# Minibinder designs against NapD from Caldithrix abyssi

Target sequence: MAIAGVAILTKKEEVQKVYQRLEQLPEITTYGIHEGHYIVAVIETTPQTNLKAYLEEVQNNDPAILGIYPAYVNFEDEVSEIEIDQKDA

Starting binder sequence: SDEDEIDVEEFLEIMEIILEYLEEVLDKRGASKRFKKKFRKNAKKYYDKVYSEYVEKGDDAVDSIDASFDLMEKVYQ

Co-folded model of the target and the binder:
Amino acid sequence: MAIAGVAILTKKEEVQKVYQRLEQLPEITTYGIHEGHYIVAVIETTPQTNLKAYLEEVQNNDPAILGIYPAYVNFEDEVSEIEIDQKDA
Amino acid sequence: SDEDEIDVEEFLEIMEIILEYLEEVLDKRGASKRFKKKFRKNAKKYYDKVYSEYVEKGDDAVDSIDASFDLMEKVYQ
Repeated sequence: MAIAGVAILTKKEEVQKVYQRLEQLPEITTYGIHEGHYIVAVIETTPQTNLKAYLEEVQNNDPAILGIYPAYVNFEDEVSEIEIDQKDA
Repeated sequence: SDEDEIDVEEFLEIMEIILEYLEEVLDKRGASKRFKKKFRKNAKKYYDKVYSEYVEKGDDAVDSIDASFDLMEKVYQ
């Protein structure tokens, strides 16, 4: 599993619309808007998904996204411990 | 063109915010103490590398996804 934290730069007038569209994507969890037009998000993808290619597709499909800037990406396959310790309450 | 790029100083501030949310996500998913230690170590390495690649060179904007991933690969090796 790949986990990434990203800043998503948008057109200022479109930030709320982009935010709503990103919330529809199952791989993305949004955590608010910073400085008016930067969306903070966490992306979780399956091992079969190339994260860079996924982010490029997200940007290419949304003309209001001006750039996606990863702040952290897990390149190791260590997230398997997370799957083992899953609990529902 | 300046609207198409993130400002380096703003990106560094946003990185700190992102890392706090990532740590919350990792806690919710039950990440081990060892995994979180690696996460913080790698995040600091990348933060320092962004600083040296952009701030020390006098660049005032961070490049696209491709450049960011290339830099991360250098850091995490």

All structures and binding outcomes here are computed, and none is measured in a laboratory.

## Glu5 to His, Leu26 to Asp, Phe35 to Asn, Met72 to Trp

Binder Glu5 (opening loop) and Leu26 (helix 1) only graze the target. Phe35 (helix 2) rests on target Val79, and Met72 (helix 3) covers target Pro70 through Val73 and Phe75. The variant probably binds far less strongly, so the starting sequence remains the parent. No reliable complex emerges. Replacing two hydrophobic side chains with polar ones may contribute.

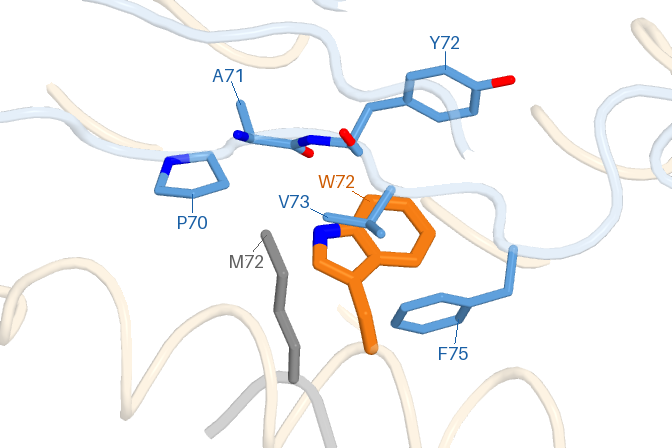
Met72 to Trp near target Pro70, Tyr72 and Phe75, with the old side chain gray, the new one orange and target residues blue. Here and below, any dashes link polar atoms that lie close in one sampled model; the text goes by what most predictions agree on, which may be fewer bonds.

## Arg29 to Ser, Phe35 to Tyr, Met72 to Pro

Binder Arg29, in helix 1, forms a salt bridge with target Glu44, while Phe35 and Met72 pack as before. Predicted binding is about unchanged, and the parent sequence stays. The binder shifts: Ser29 meets target Met1, Tyr35 hydrogen-bonds to the Met1 backbone, and Pro72 touches target Val79. These contacts may offset those lost.

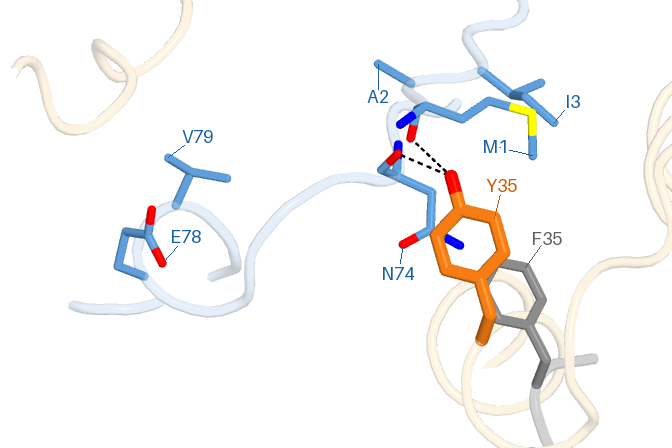
Phe35 to Tyr near target Met1, Asn74 and Val79.

## Leu26 to Tyr, Ser64 to Ile

Binder Leu26 brushes target Ile3, and Ser64, in helix 3, brushes target Tyr69. Introducing these swaps increases predicted affinity, and this design becomes the parent sequence. Tyr26 packs against target Ile3 and Asn74 and hydrogen-bonds to the latter. Ile64 finds no stable partner, so the longer reach of the aromatic ring is the likelier explanation.

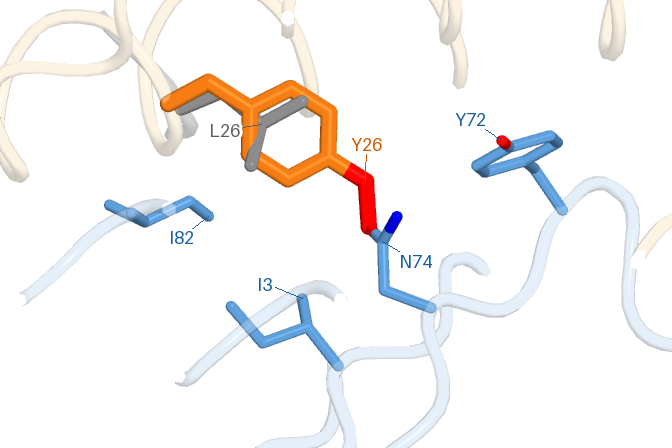
Leu26 to Tyr near target Ile3 and Asn74.

## Leu22 to Lys, Ile65 to Val

Binder Leu22, in helix 1, lies against target Gly5, Val42 and Tyr72. Ile65, in helix 3, touches target Tyr69. In the prediction, this variant associates much less readily than the parent sequence and is discarded. Its placement is uncertain, plausibly because lysine brings a charge onto a nonpolar patch.

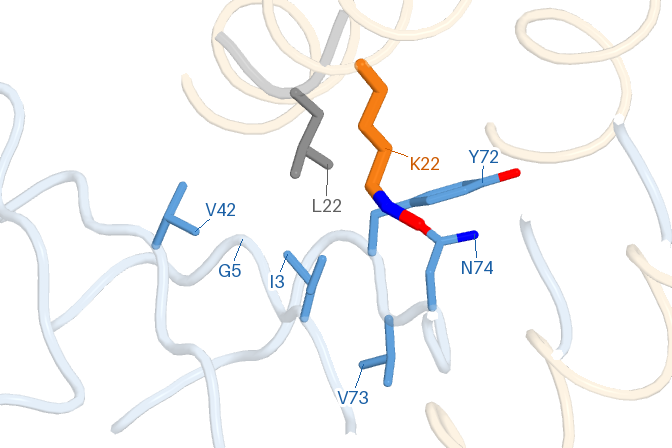
Leu22 to Lys near target Gly5, Val42 and Tyr72.

## Phe11 to Lys, Ile18 to His, Arg29 to Val

All three lie in binder helix 1. Phe11 contacts target Ala7, Tyr69 and Ala71, Ile18 covers target Gly5 through Ala7, Val40 and Ala71, and Arg29 pairs with target Glu44. The swaps are expected to lower affinity sharply and are dropped. No dependable complex forms. Lysine and histidine probably suit this hydrophobic strand surface poorly.

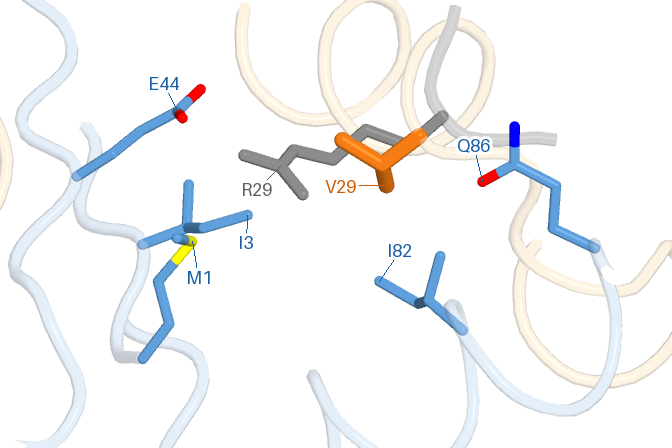
Arg29 to Val near target Met1, Ile3 and Glu44, with the variant overlaid on the parent's pose.

## Ile6 to Met, Glu10 to Asp, Ile14 to Leu, Tyr76 to Arg

Binder Ile6, in the opening loop, touches target Tyr38 and Tyr69. In helix 1, Glu10 hydrogen-bonds to target His34 but lies near the like-charged Glu35, and Ile14 contacts target Ala7, His34 and Tyr38. Tyr76, in helix 3, has no stable partner. The variant is predicted to bind more strongly and becomes the parent sequence.

Met6 and Leu14 keep the same neighbors. The shorter Asp10 avoids target Glu35 and hydrogen-bonds to Tyr38, while Arg76 packs on target Phe75 and forms salt bridges with Asp77 and Glu78. Better charge matching may explain the gain.

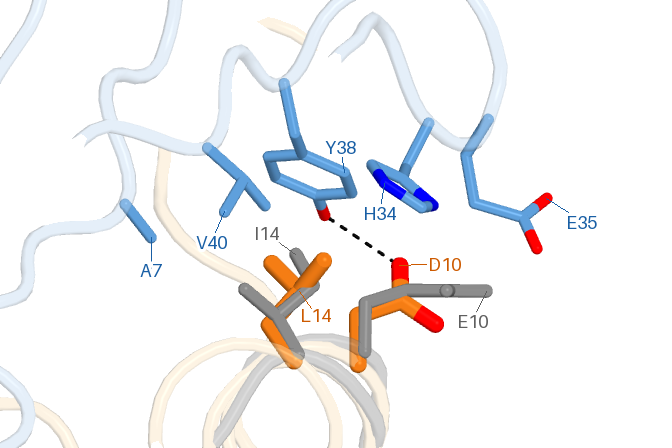
Ile14 to Leu and Glu10 to Asp near target His34, Glu35 and Tyr38.

## Ile18 to Val, Tyr21 to Phe, Leu22 to Phe, Glu73 to Asp

Binder Ile18, Tyr21 and Leu22 line the target's strands, with Tyr21 on target Tyr31 and Val40. Glu73, in helix 3, touches target Phe75. Modelled binding is greatly reduced, and the parent sequence stays. Phe21 keeps its partners, but Val18 retains only target Gly5 and Ala71, Phe22 leaves target Gly5 and Val42, and Asp73 scarcely reaches Phe75. Shape therefore seems to matter alongside hydrophobicity.

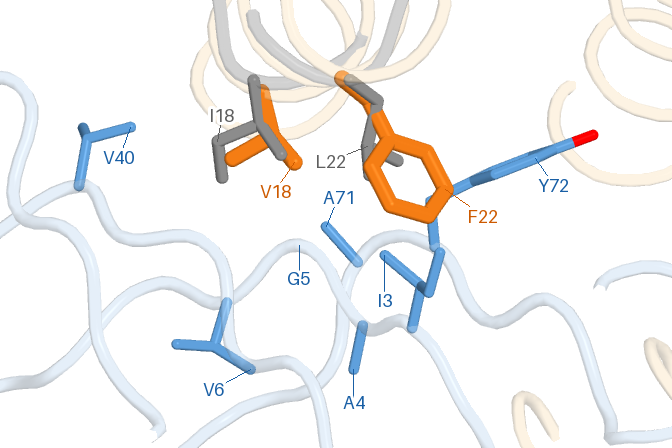
Leu22 to Phe and Ile18 to Val near target Gly5, Ala71 and Tyr72.

## Glu3 to Asp, Phe35 to Tyr, Asp59 to Phe

Binder Glu3, in the opening loop, grazes target Lys12, His37 and their neighbors. Phe35 rests on target Ile82, and Asp59, in the loop before helix 3, has no stable contact. These swaps raise computed affinity and are carried forward as the parent sequence. Asp3 forms a salt bridge with target Lys12 and a backbone hydrogen bond with His37. Tyr35 adds a hydrogen bond to target Asn74, and Phe59 packs against target Tyr69. Any of these could contribute.

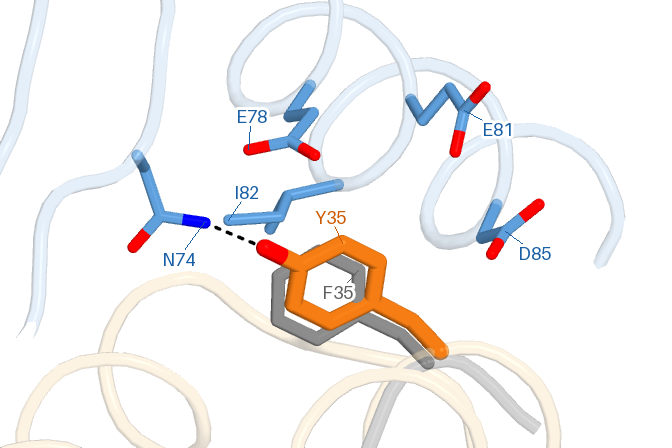
Phe35 to Tyr near target Asn74 and Ile82.

## Phe59 to Leu, Glu73 to Thr, Arg76 to Leu

Binder Phe59 touches target Tyr69. Glu73 and Arg76 both contact target Phe75, and Arg76 pairs with target Asp77. The variant is modelled to associate far less readily and is set aside. Leu59 loses its contact, Thr73 only brushes Phe75, and Leu76 touches target Tyr72 instead. The missing packing and salt bridge are plausible causes.

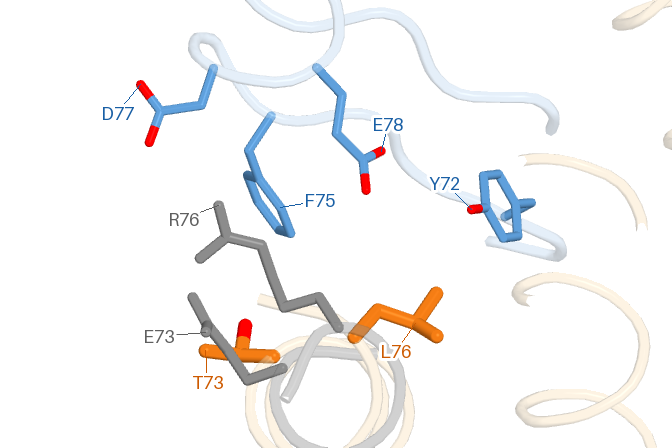
Arg76 to Leu and Glu73 to Thr near target Phe75 and Asp77.

## Glu5 to Ala, Arg29 to Ala, Gly30 to Ala, Phe69 to Tyr

Binder loop residues Glu5 and Gly30 skim the target, while Arg29 contacts target Met1, Ile3 and Glu44. Phe69, in helix 3, sits among target Leu51, Lys52, Leu55, Val73 and Phe75. The swaps are expected to cut affinity steeply and are not kept. The complex is poorly defined. One possibility is that tyrosine's hydroxyl fits badly in this largely nonpolar site.

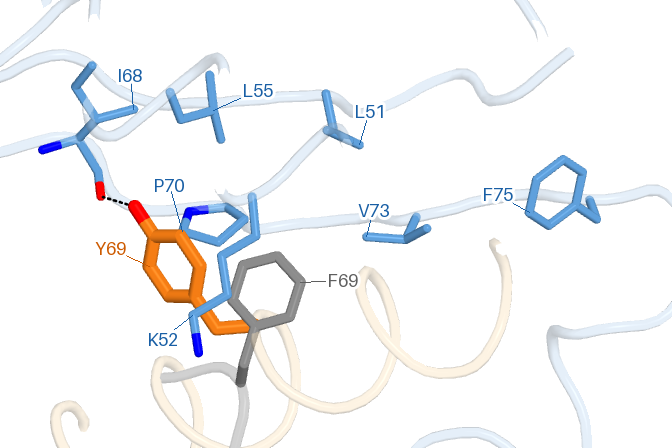
Phe69 to Tyr near target Leu51, Leu55 and Phe75.

## Asp3 to Pro, Phe11 to Met, Arg34 to Pro, Ala43 to Gly

Binder Asp3 pairs with target Lys12, and Phe11 spans target Ala7 and Tyr69 through Ala71. In helix 2, Arg34 grazes target Asp85 and Ala43 touches target Tyr72. The variant probably binds much less strongly, so the parent sequence stands. Pro3 loses the salt bridge, Met11 keeps only target Tyr69, and Gly43 hardly reaches Tyr72. Proline and glycine may also destabilize helix 2.

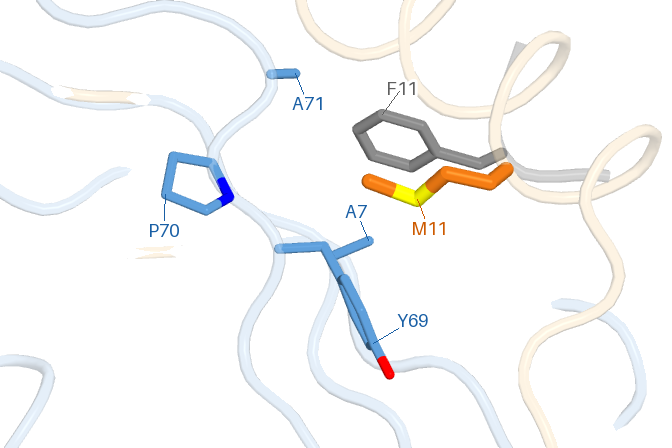
Phe11 to Met near target Ala7, Tyr69, Pro70 and Ala71.

## Glu5 to Tyr, Met72 to Trp

Binder Glu5 brushes target Leu9, and Met72 lies on target Tyr72, Val73 and Phe75. Predicted binding is reduced, and the parent sequence stays. Tyr5 remains peripheral and Trp72 keeps the same partners, so these contacts offer no clear explanation.

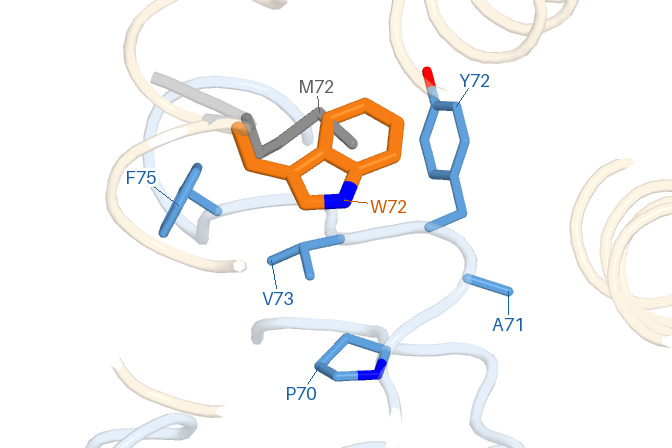
Met72 to Trp near target Tyr72, Val73 and Phe75.

## Phe59 to Val, Arg76 to Tyr

Binder Phe59 rests on target Tyr69, and Arg76 contacts target Phe75 and Asp77. Introducing these swaps greatly decreases predicted affinity, and neither is retained. Val59 makes no lasting contact. Tyr76 packs on target Tyr72 and Phe75 without a salt bridge, suggesting that this packing cannot replace the lost interactions.

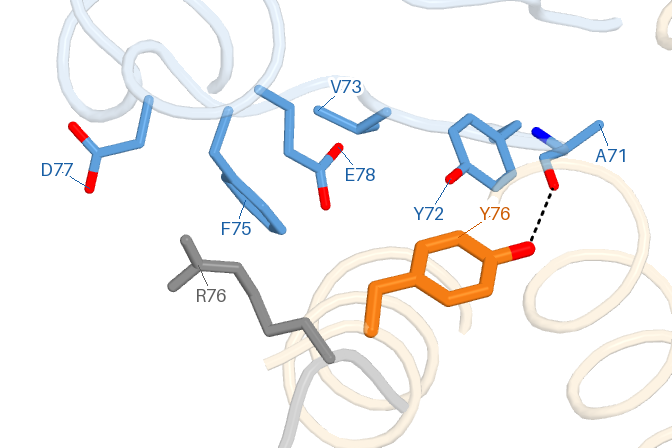
Arg76 to Tyr near target Tyr72, Phe75 and Asp77.

## Asp3 to Glu, Tyr46 to Phe

Binder Asp3 engages target Lys12 and His37. Tyr46, in helix 2, touches target Ala71 and hydrogen-bonds to the Pro70 backbone. The variant is predicted to associate much less readily than the parent sequence, which is retained. Glu3 misses the salt bridge despite its charge, and Phe46 lacks the bonding hydroxyl. Precise polar geometry may matter at either site.

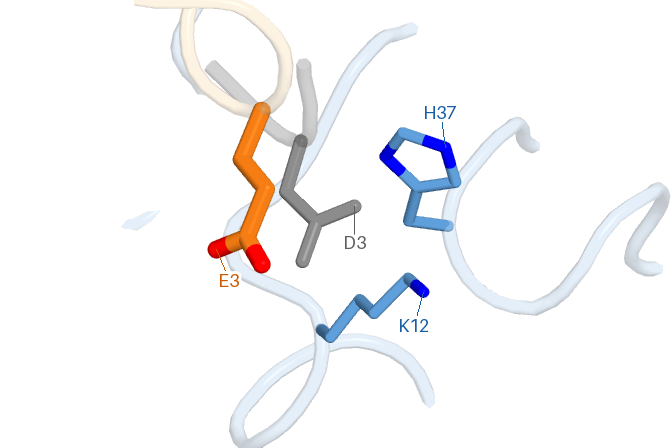
Asp3 to Glu near target Lys12 and His37.

## Phe11 to Leu, Leu19 to Val, Leu22 to Phe

Along binder helix 1, Phe11 spans target Ala7 and Tyr69 through Ala71, Leu19 touches target Tyr72, and Leu22 contacts target Gly5, Val42 and Tyr72. The swaps are expected to lower affinity greatly and are dropped. Leu11 keeps only target Tyr69, Val19 loses contact, and Phe22 trades target Val42 for Ile3 and Ala4. The helix probably fits the strands less closely.

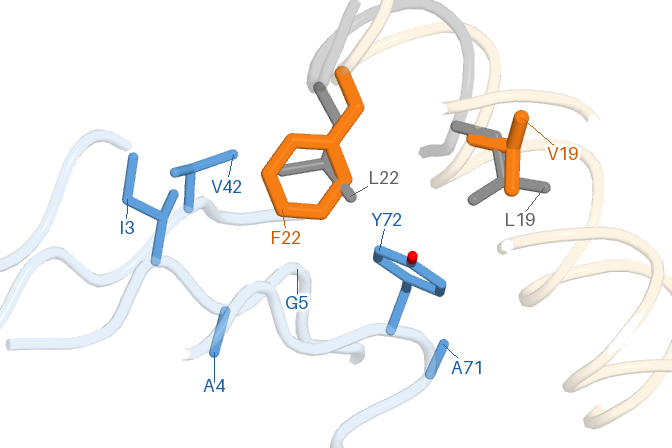
Leu22 to Phe and Leu19 to Val near target Gly5, Val42 and Tyr72.

## Tyr26 to Phe, Tyr35 to Phe, Asn42 to Arg

Binder Tyr26 and Tyr35 each hydrogen-bond to target Asn74 and pack on Ile82. Asn42, in helix 2, touches target Tyr72. The variant probably binds about as strongly, and the parent sequence stays. Both rings still contact Ile82, and Arg42 gains a salt bridge with target Glu78. Either the hydroxyls contribute little or the new bridge compensates.

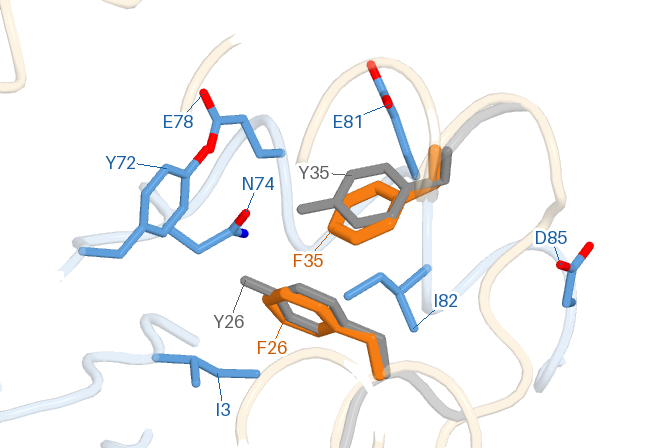
Tyr35 to Phe and Tyr26 to Phe near target Asn74 and Ile82.

## Ala43 to Leu, Arg76 to Ile

Binder Ala43 sits against target Tyr72, and Arg76 contacts target Phe75 and Asp77. Computed binding falls sharply, leaving the parent sequence in place. Leu43 still touches Tyr72, but Ile76 has no stable partner. Loss of the salt bridge again fits, although the larger leucine could also crowd its site.

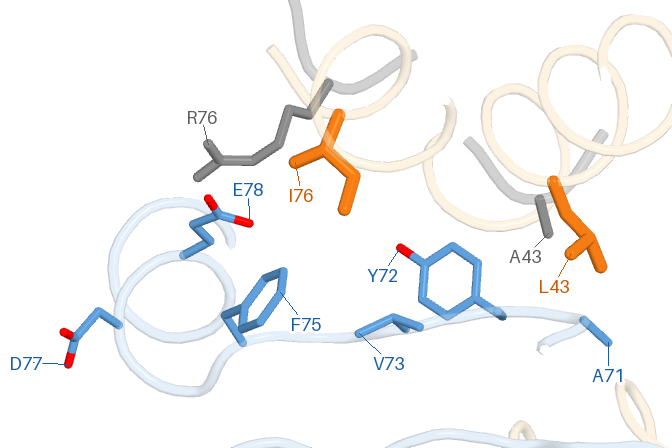
Arg76 to Ile and Ala43 to Leu near target Tyr72, Phe75 and Asp77.

## Met6 to Phe, Leu19 to Pro, Phe69 to Tyr

Binder Met6 contacts target Leu9, Tyr38 and Tyr69, Leu19 touches target Tyr72, and Phe69 occupies the site around target Leu55. Introducing these swaps greatly decreases predicted affinity, and they are not kept. Phe6 retains only target Tyr69, while binder Pro19 and Tyr69 have no lasting contacts. Proline may distort helix 1, and the added hydroxyl may again fit poorly.

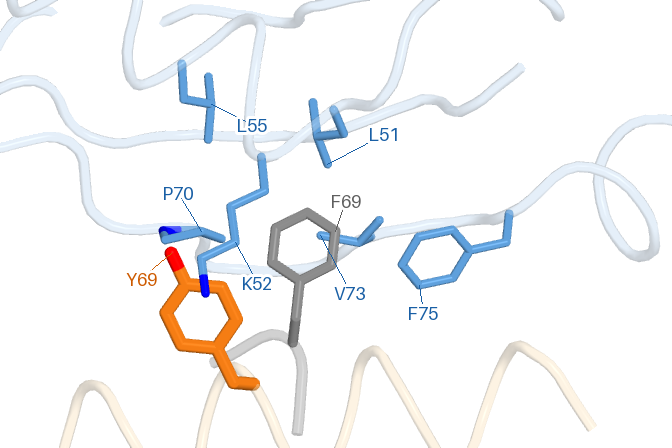
Phe69 to Tyr near target Leu51, Leu55, Val73 and Phe75.

## What the predictions favor against NapD

The best design is the parent sequence established by Glu3 to Asp, Phe35 to Tyr and Asp59 to Phe. It also carries Met6, Asp10, Leu14, Tyr26, Ile64 and Arg76, and is predicted to bind far better than the start, with a confidently modelled interface.

Final binder sequence: SDDDEMDVEDFLELMEIILEYLEEVYDKRGASKRYKKKFRKNAKKYYDKVYSEYVEKGFDAVDIIDASFDLMEKVRQ

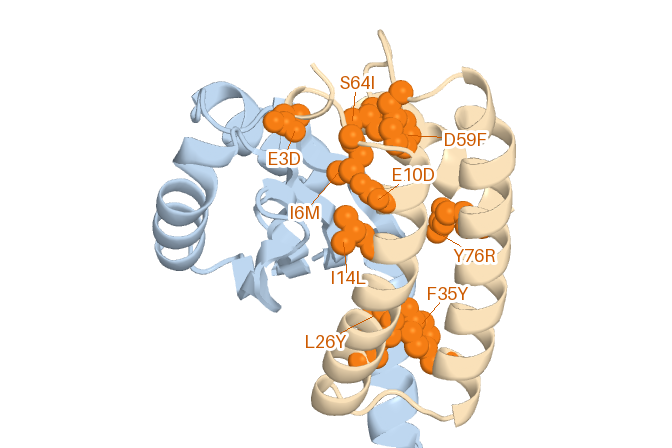
The final complex, with the target pale blue, the binder pale orange and side chains differing from the start as orange spheres.

The predictions favor a closely fitted hydrophobic center, with binder Phe11, Ile18, Leu19 and Leu22 on the target's strands and Phe69 beside target Leu51, Leu55 and Phe75. Aromatic rings suit binder positions 26 and 35, near target Asn74 and Ile82, and position 59, against target Tyr69. The hydroxyls at 26 and 35 may be dispensable.

Around this center, the favored polar contacts join binder Asp3 to target Lys12, binder Asp10 to target Tyr38, binder Tyr46 to the target Pro70 backbone, and binder Arg76 to target Asp77.

The predictions disfavor polar or resized side chains in the center, tyrosine at binder position 69, tryptophan at 72, and loss of the arginine at 76. Because every design combines swaps, these preferences for individual positions remain inferences.